The target is a cupin from Actinomycetota, possibly one domain of a larger protein.

Target sequence: MLIDFNAIRETVVPGMNDGEGVVGARMQVNDSGRFVLTRIPSGSSIGVHEQRTSDDINYVISGTGIAVCDGTRENLVPGVCHVCPTGSSHSIVNTGTDDLLLFTFVAAG

Starting nanobody (VHH), numbered sequentially along the chain: QVQLVESGGALVQPGGSLRLSCAASGFLRRNPVGRWYRQAPGKEREWVAGMYPRYDYTSYEDSVKGRFTISRDDARNTVYLQMNSLKPEDTAVYYCNVLSRREYWGQGTQVTVSS

Folding the sequences together gives this model.
Amino acid sequence: MLIDFNAIRETVVPGMNDGEGVVGARMQVNDSGRFVLTRIPSGSSIGVHEQRTSDDINYVISGTGIAVCDGTRENLVPGVCHVCPTGSSHSIVNTGTDDLLLFTFVAAG
Amino acid sequence: QVQLVESGGALVQPGGSLRLSCAASGFLRRNPVGRWYRQAPGKEREWVAGMYPRYDYTSYEDSVKGRFTISRDDARNTVYLQMNSLKPEDTAVYYCNVLSRREYWGQGTQVTVSS
Repeated sequence: MLIDFNAIRETVVPGMNDGEGVVGARMQVNDSGRFVLTRIPSGSSIGVHEQRTSDDINYVISGTGIAVCDGTRENLVPGVCHVCPTGSSHSIVNTGTDDLLLFTFVAAG
Repeated sequence: QVQLVESGGALVQPGGSLRLSCAASGFLRRNPVGRWYRQAPGKEREWVAGMYPRYDYTSYEDSVKGRFTISRDDARNTVYLQMNSLKPEDTAVYYCNVLSRREYWGQGTQVTVSS
């Protein structure tokens, strides 16, 4: 099975989880879970939220930013993977000047 | 509906200091993102500094690190840029930018650093 994010229309969500600006998402859901190409424009954020059922896995494709996970700041650069474990809370902020582009996966519970 | 007004731009000698202010009027959610940009003549607008109060984070363009400090007064809805050790290369129009659910820009304030 192939998921081609280029074939999925982007949904733009203002104030995701009470964050700043907007977040763009191209999403496919199947029995394995939720697959997302996540785009966070400069200064925008996914606000603080708890992972209640599954880990939130975010691989950084391009751009820079920070994640804050249970109060701990993590620097996001291309090639790192931010994981918010089930039961933890996190936010993701684009502190750079270019789009922060993530591959996001949330496993089916 | 939100308006940003910058002030504090002036003519200063190299090595001098200035403090820019950006006052917001209208309704903003608490602790929005505050940023400063600048545009020198004949150049594109460039990012200078940003603060992310909800995340207790600040960042600076490399050429201003250690000389410029961004800050905020929540009671006055004002973002500041303290500029120390000014150089002729810092000559530009400085723009305030505030990001909440929407992005807002000020009209700019001129900073000129010249002997």

All structures described here are models, and every effect on binding comes from a calculation on the interface rather than from an experiment.

## Variant 1: L99I

The replacement is L to I at position 99, in the binder's CDR3, where the leucine rests against G21 and G43 of the target. Once it is introduced, the nanobody is predicted to become a tighter binder, and this variant becomes the parent.

I99 keeps the contact with G43 and exchanges G21 for E20. Elsewhere in the binder, Y55 gains a hydrogen bond and packing with the target's E20, while R54 stops packing against E20 and R35 loses its hydrogen bond to the backbone of target S42. Isoleucine branches closer to the backbone than leucine and may fit these loops better, although the benefit could also lie in the neighbouring adjustments.

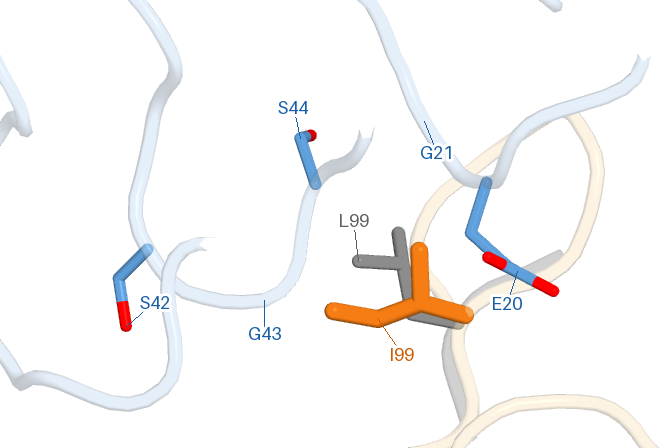
L to I at position 99, with the old side chain in gray, the new one in orange, and target residues including E20, G21 and G43 in blue. Dashes in these pictures mark polar contacts in a single prediction; some don't hold up in repeat predictions, and the text doesn't count them.

## Variant 2: Y52H

In CDR2, the binder's Y52 lies against V93 and T95 of the target, and the replacement is Y to H at position 52. Scored against the target, this variant shows a large predicted loss in affinity.

No reliable binding arrangement emerges, so new contacts cannot be assigned. Histidine remains aromatic, but its smaller, more polar ring is probably a poorer cover for the methyl groups of valine and threonine.

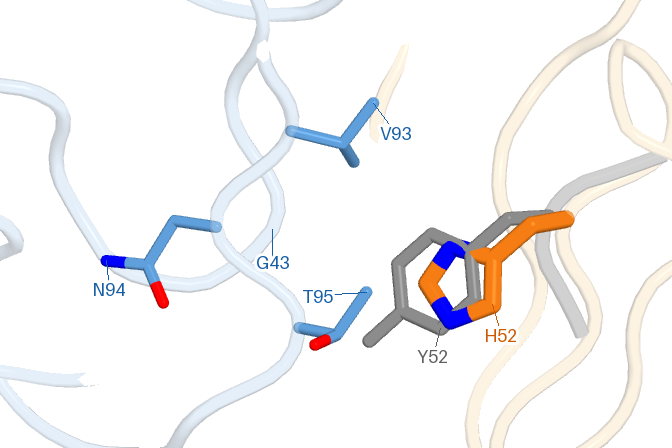
Y to H at position 52, superimposed on the parent's pose, near target G43, V93, N94 and T95.

## Variant 3: Y52T

Y to T at position 52 puts a short, branched side chain in place of the ring that meets the target's V93 and T95. In silico, this should lower affinity sharply.

The model cannot place the binder with confidence. Threonine retains a hydroxyl but has little of tyrosine's reach or nonpolar surface, which suggests that a hydroxyl alone cannot sustain this contact.

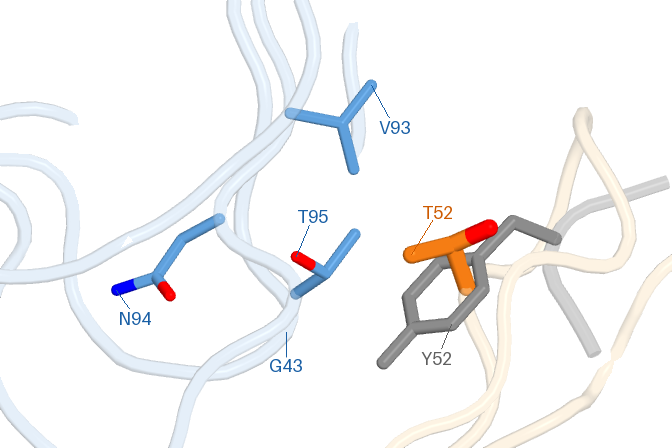
Y to T at position 52, beside target G43, V93, N94 and T95.

## Variant 4: R35A

The parent's R35, at the edge of CDR1, forms a hydrogen bond with the target's S42. Once R to A at position 35 is introduced, the nanobody is expected to become a much weaker binder.

The geometry of the complex is left uncertain. Alanine has neither the length nor the side-chain hydrogen-bond donors of arginine, so the link to S42 presumably disappears.

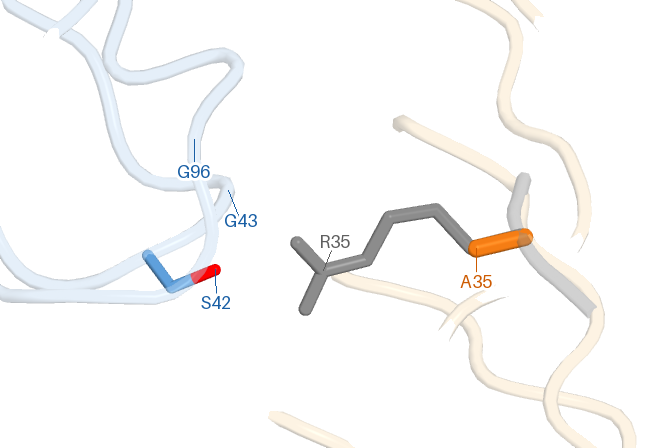
R to A at position 35, overlaid on the parent's pose, with target S42, G43 and G96.

## Variant 5: R29K

R to K at position 29 alters a CDR1 residue that forms a salt bridge with target D18 and a hydrogen bond to the backbone of target G19. For this variant, the calculation indicates essentially no change in affinity, and the parent is retained.

K29 preserves both interactions and also bonds to the backbone of D18. A positive charge on a long, flexible side chain appears sufficient beside this acidic loop, and the added hydrogen bond brings no evident advantage.

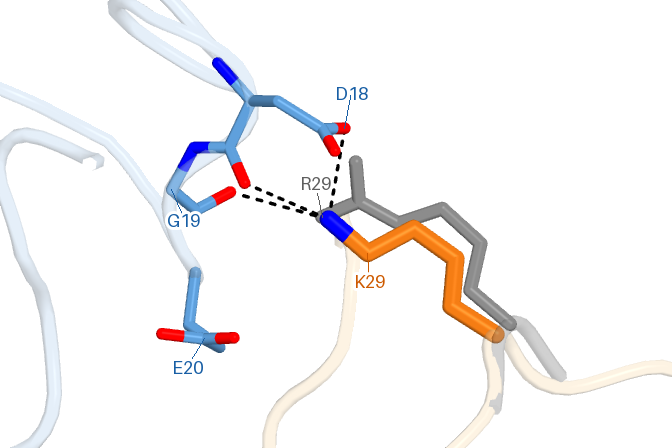
R to K at position 29, next to target D18, G19 and E20.

## Variant 6: Y55K

The binder's Y55, in CDR2, hydrogen-bonds to the target's E20 and S45 and packs against both, as well as against S91 and V93. In silico, Y to K at position 55 should greatly reduce affinity.

The prediction does not settle on a trustworthy complex. Lysine could in principle pair with E20, but a narrow, flexible chain probably cannot reproduce the broad packing of a ring, and its charge would be costly to bury near V93.

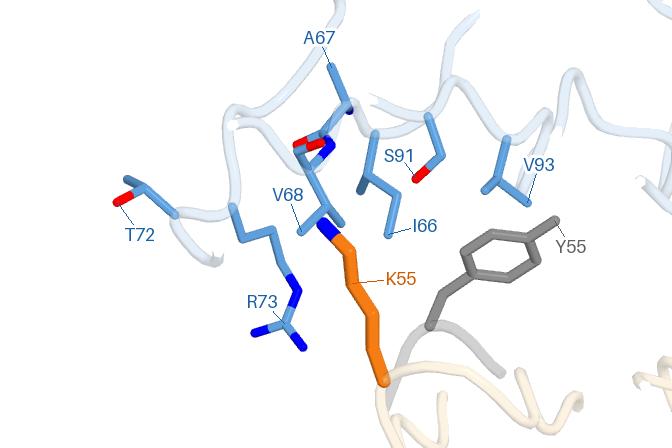
Y to K at position 55, placed on the parent's pose, among target residues including I66, V68, R73, S91 and V93.

## Variant 7: Y52P

Y to P at position 52 exchanges the aromatic ring lying on target V93 and T95 for a small ring closed onto the backbone. With proline in place, the modelled nanobody becomes a far weaker binder.

No dependable pose is obtained. Proline is largely nonpolar, but it is probably too short to fill the space tyrosine leaves. It also removes a backbone NH and restricts the chain, which may distort CDR2.

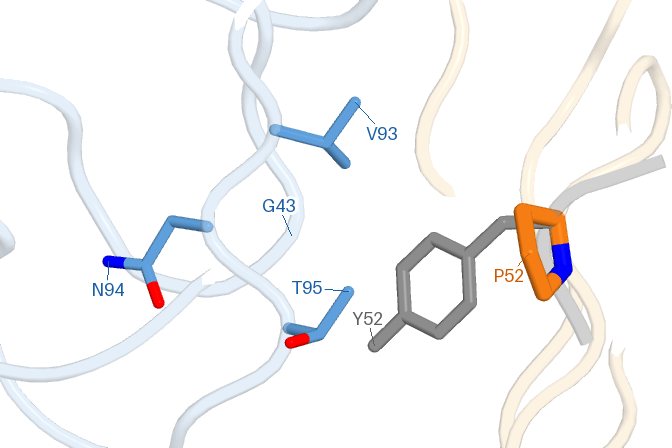
Y to P at position 52, superimposed on the parent's pose, near target G43, V93, N94 and T95.

## Variant 8: Y55T

The replacement is Y to T at position 55, where the parent's tyrosine bonds to target E20 and S45 and also lies against S91 and V93. Evaluated against the target, the variant gives a steep drop in computed affinity.

Its placement on the target is unresolved. Threonine carries its hydroxyl close to the backbone, probably out of reach of tyrosine's polar partners, and offers much less surface for packing.

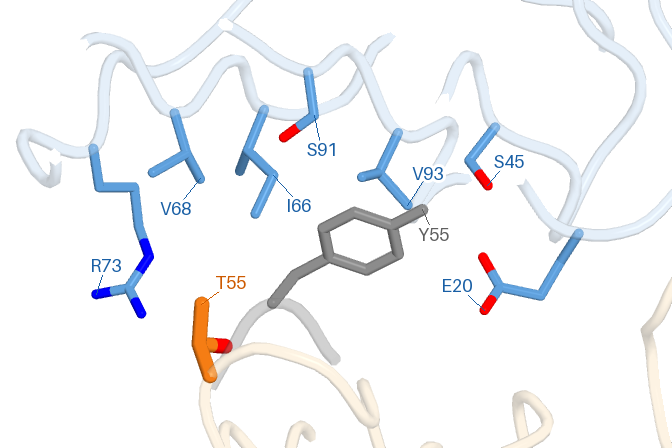
Y to T at position 55, overlaid on the parent's pose, with target residues including E20, S45, S91 and V93.

## Variant 9: Y57S

Further along CDR2, the binder's Y57 sits against I66, R73 and T95 of the target. In silico, Y to S at position 57 should weaken binding substantially.

The model offers no credible arrangement of the two chains. A tyrosine ring can cover an isoleucine and lie along an arginine side chain, whereas serine is likely too small to do either. This single replacement does not distinguish a need for aromaticity from a need for bulk.

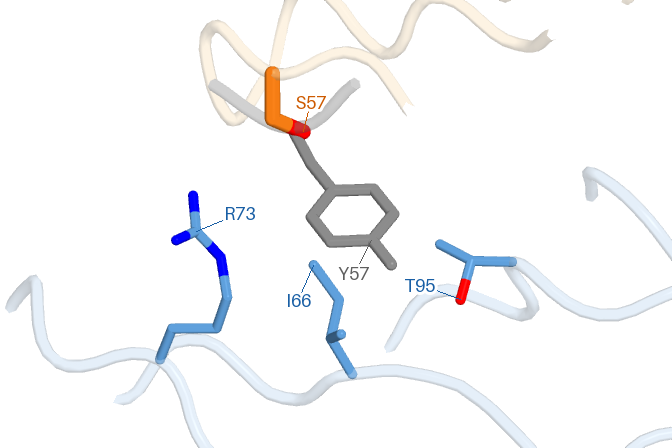
Y to S at position 57, placed on the parent's pose, facing target I66, R73 and T95.

## Variant 10: Y55R

Y to R at position 55 puts a long side chain with a flat, charged tip where tyrosine contacts the target's E20, S45, S91 and V93. Once arginine is introduced, the nanobody is predicted to bind much more weakly.

The bound orientation is again uncertain. Arginine has ample length, but would bring a positive charge near the target's own R73. Taken with lysine and threonine, it suggests that the site favors a large, neutral ring over charge or hydrogen bonding alone.

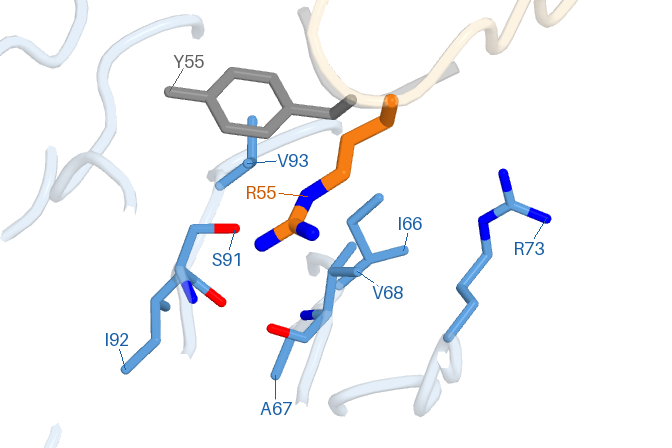
Y to R at position 55, superimposed on the parent's pose, among target residues including I66, V68, R73, S91 and V93.

## Variant 11: Y52D

Y to D at position 52 introduces a carboxylate where the binder's tyrosine covers target V93 and T95. Assessed against the target, this variant shows a severe loss in predicted affinity.

No convincing complex results. Aspartate probably gives up the nonpolar packing while placing a charge where it is poorly solvated, and the target's nearby E20 may repel it.

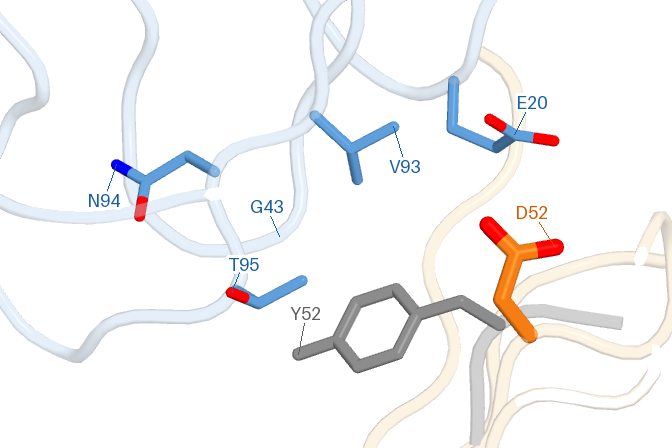
D in place of Y at position 52, overlaid on the parent's pose, with target E20, G43, V93, N94 and T95.

## Variant 12: I99R

The parent's I99 is in contact with E20 and G43 of the target. In silico, I to R at position 99 should lower affinity by a wide margin.

The binder can no longer be positioned reliably. Although E20 offers an opposite charge, both leucine and isoleucine lie against glycine here, close to the target's backbone. The space probably suits a compact hydrophobic group better than a long, charged one.

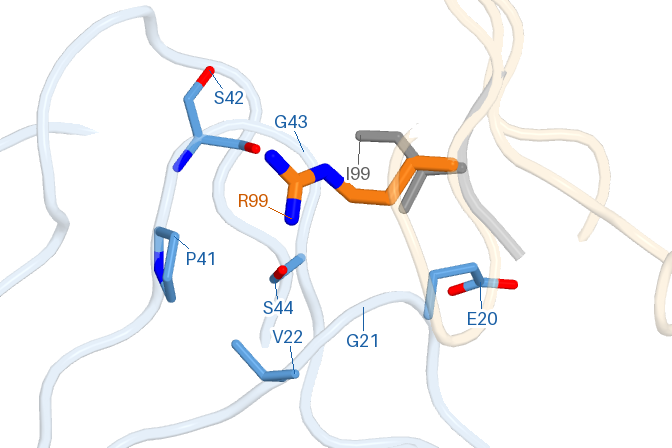
I to R at position 99, placed on the parent's pose, near target residues including E20, G21, S42 and G43.

## Variant 13: R101I

R to I at position 101 concerns a CDR3 residue that forms a salt bridge with target D18 in the starting design, but in the parent only grazes the target's P14, G15 and G21. Once isoleucine is introduced, the computed binding becomes tighter. This variant is the new parent, carrying isoleucine at both 99 and 101.

I101 brushes the same residues just as lightly, so the contacts do not explain the gain. Removing a flexible, charged side chain that no longer pairs with the target may help, but this is conjecture.

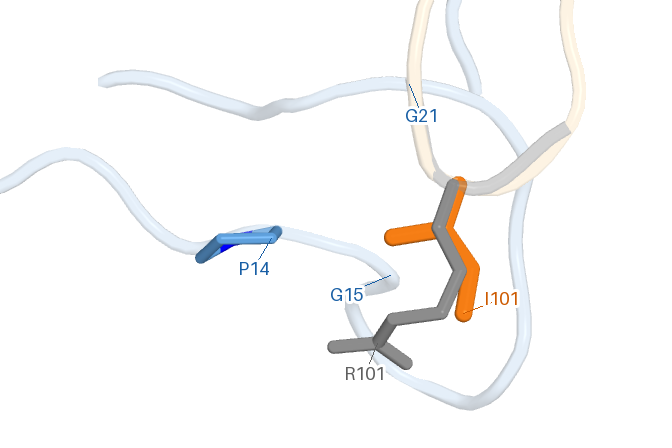
R to I at position 101, beside target P14, G15 and G21.

## Variant 14: R35Y

The replacement is R to Y at position 35, where the binder's arginine hydrogen-bonds to target S42. Scored against the target, the variant is expected to suffer a large loss in affinity.

The model yields no well-defined binding mode. Tyrosine is large and can donate a hydrogen bond, but its rigid ring may be unable to direct that donor toward S42. Since alanine also fares poorly, the site seems to depend on arginine's combination of reach, flexibility and polarity.

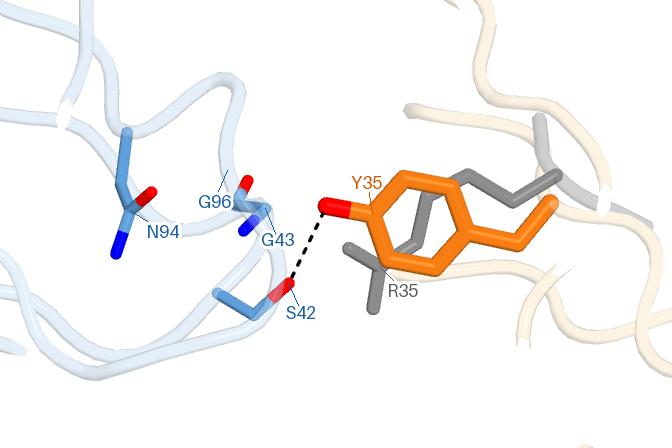
R to Y at position 35, with target S42, G43, N94 and G96.

## Variant 15: Y52F

Y to F at position 52 removes the hydroxyl from the ring that rests on the target's V93 and T95. In silico, this should raise affinity, and the variant becomes the parent, with both earlier isoleucines retained.

F52 maintains those contacts and also packs against target G43 and N94. The tyrosine hydroxyl makes no hydrogen bond to the target, so its removal may let the ring settle closer without burying an unpaired polar group. A preference for a large, nonpolar ring would also account for the losses with histidine, threonine, proline and aspartate.

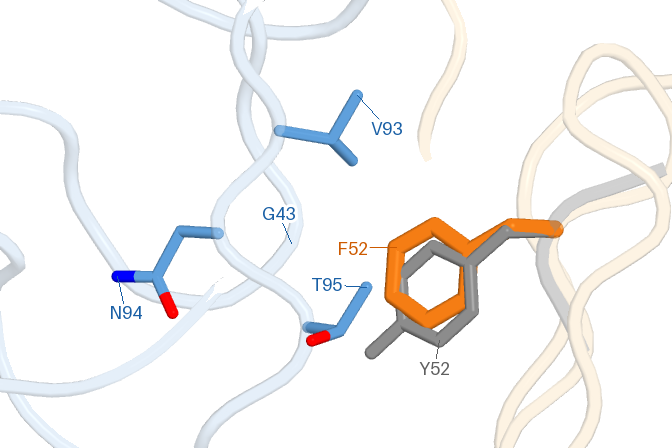
Y to F at position 52, next to target G43, V93, N94 and T95.

## Variant 16: N31T

In CDR1, the binder's N31 makes only marginal contact with target E20. Once N to T at position 31 is introduced, the nanobody is predicted to be neither an appreciably tighter nor a weaker binder, and the parent is kept.

T31 is equally peripheral, which probably explains the tolerance. The binder's Y55 loses its hydrogen bonds to target E20 and S45 in this model without an evident penalty, hinting that its packing matters more than these bonds.

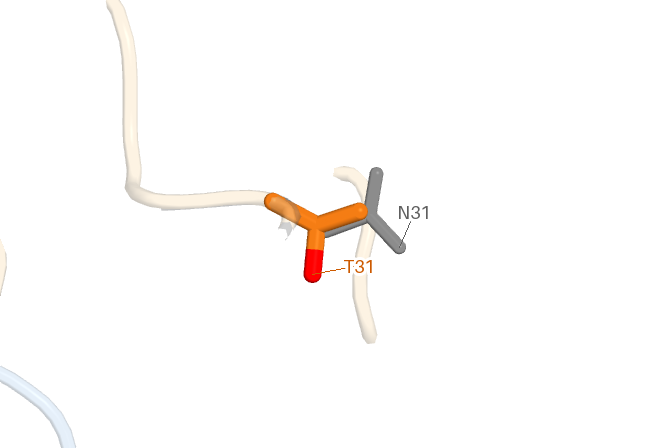
N to T at position 31, with no target residue near enough to be drawn.

## The resulting design and the target's preferences

The best design is variant 15, which combines L to I at position 99, R to I at position 101 and Y to F at position 52. Its interface is modelled with confidence, and its predicted binding is much stronger than that of the starting nanobody.

Final sequence: QVQLVESGGALVQPGGSLRLSCAASGFLRRNPVGRWYRQAPGKEREWVAGMFPRYDYTSYEDSVKGRFTISRDDARNTVYLQMNSLKPEDTAVYYCNVISIREYWGQGTQVTVSS

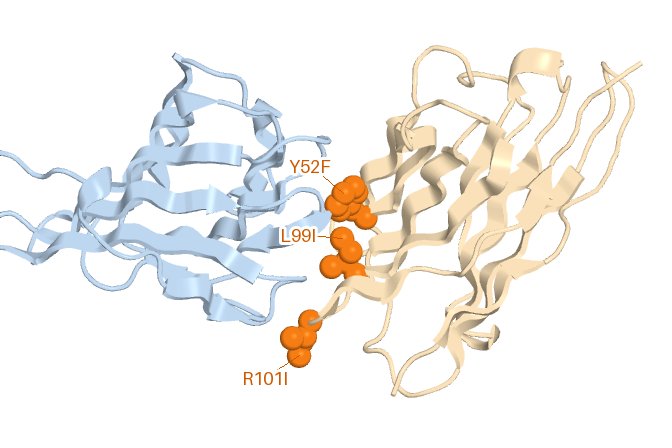
The whole final complex, with the target in pale blue, the binder in pale orange and the side chains that differ from the start as orange spheres.

The predictions favor an interface built on the aromatic residues of CDR2. Binder position 52 does best with phenylalanine, lying over the target's G43 and V93 to T95. Position 55 favors tyrosine against target S45 and V93, and position 57 favors tyrosine over serine against I66, R73 and T95. Every small or charged replacement tested at these positions is strongly disfavored, as is histidine at 52.

Around this core, the models favor arginine at binder position 35, reaching target S42, where neither alanine nor tyrosine can substitute. Position 99 prefers a compact hydrophobic side chain, best isoleucine, against target E20 and G43. The acidic loop at target D18 to E20 is met by arginine or lysine at binder position 29 and by R54, which remains untested, as do the contacts of binder V33, W47, D56 and S100. At the rim, position 31 accepts asparagine or threonine, and position 101 favors isoleucine over arginine for reasons that remain unclear. The proximity of the target's E20 is not in itself grounds for adding positive charge, which is predicted to weaken binding greatly at both 55 and 99.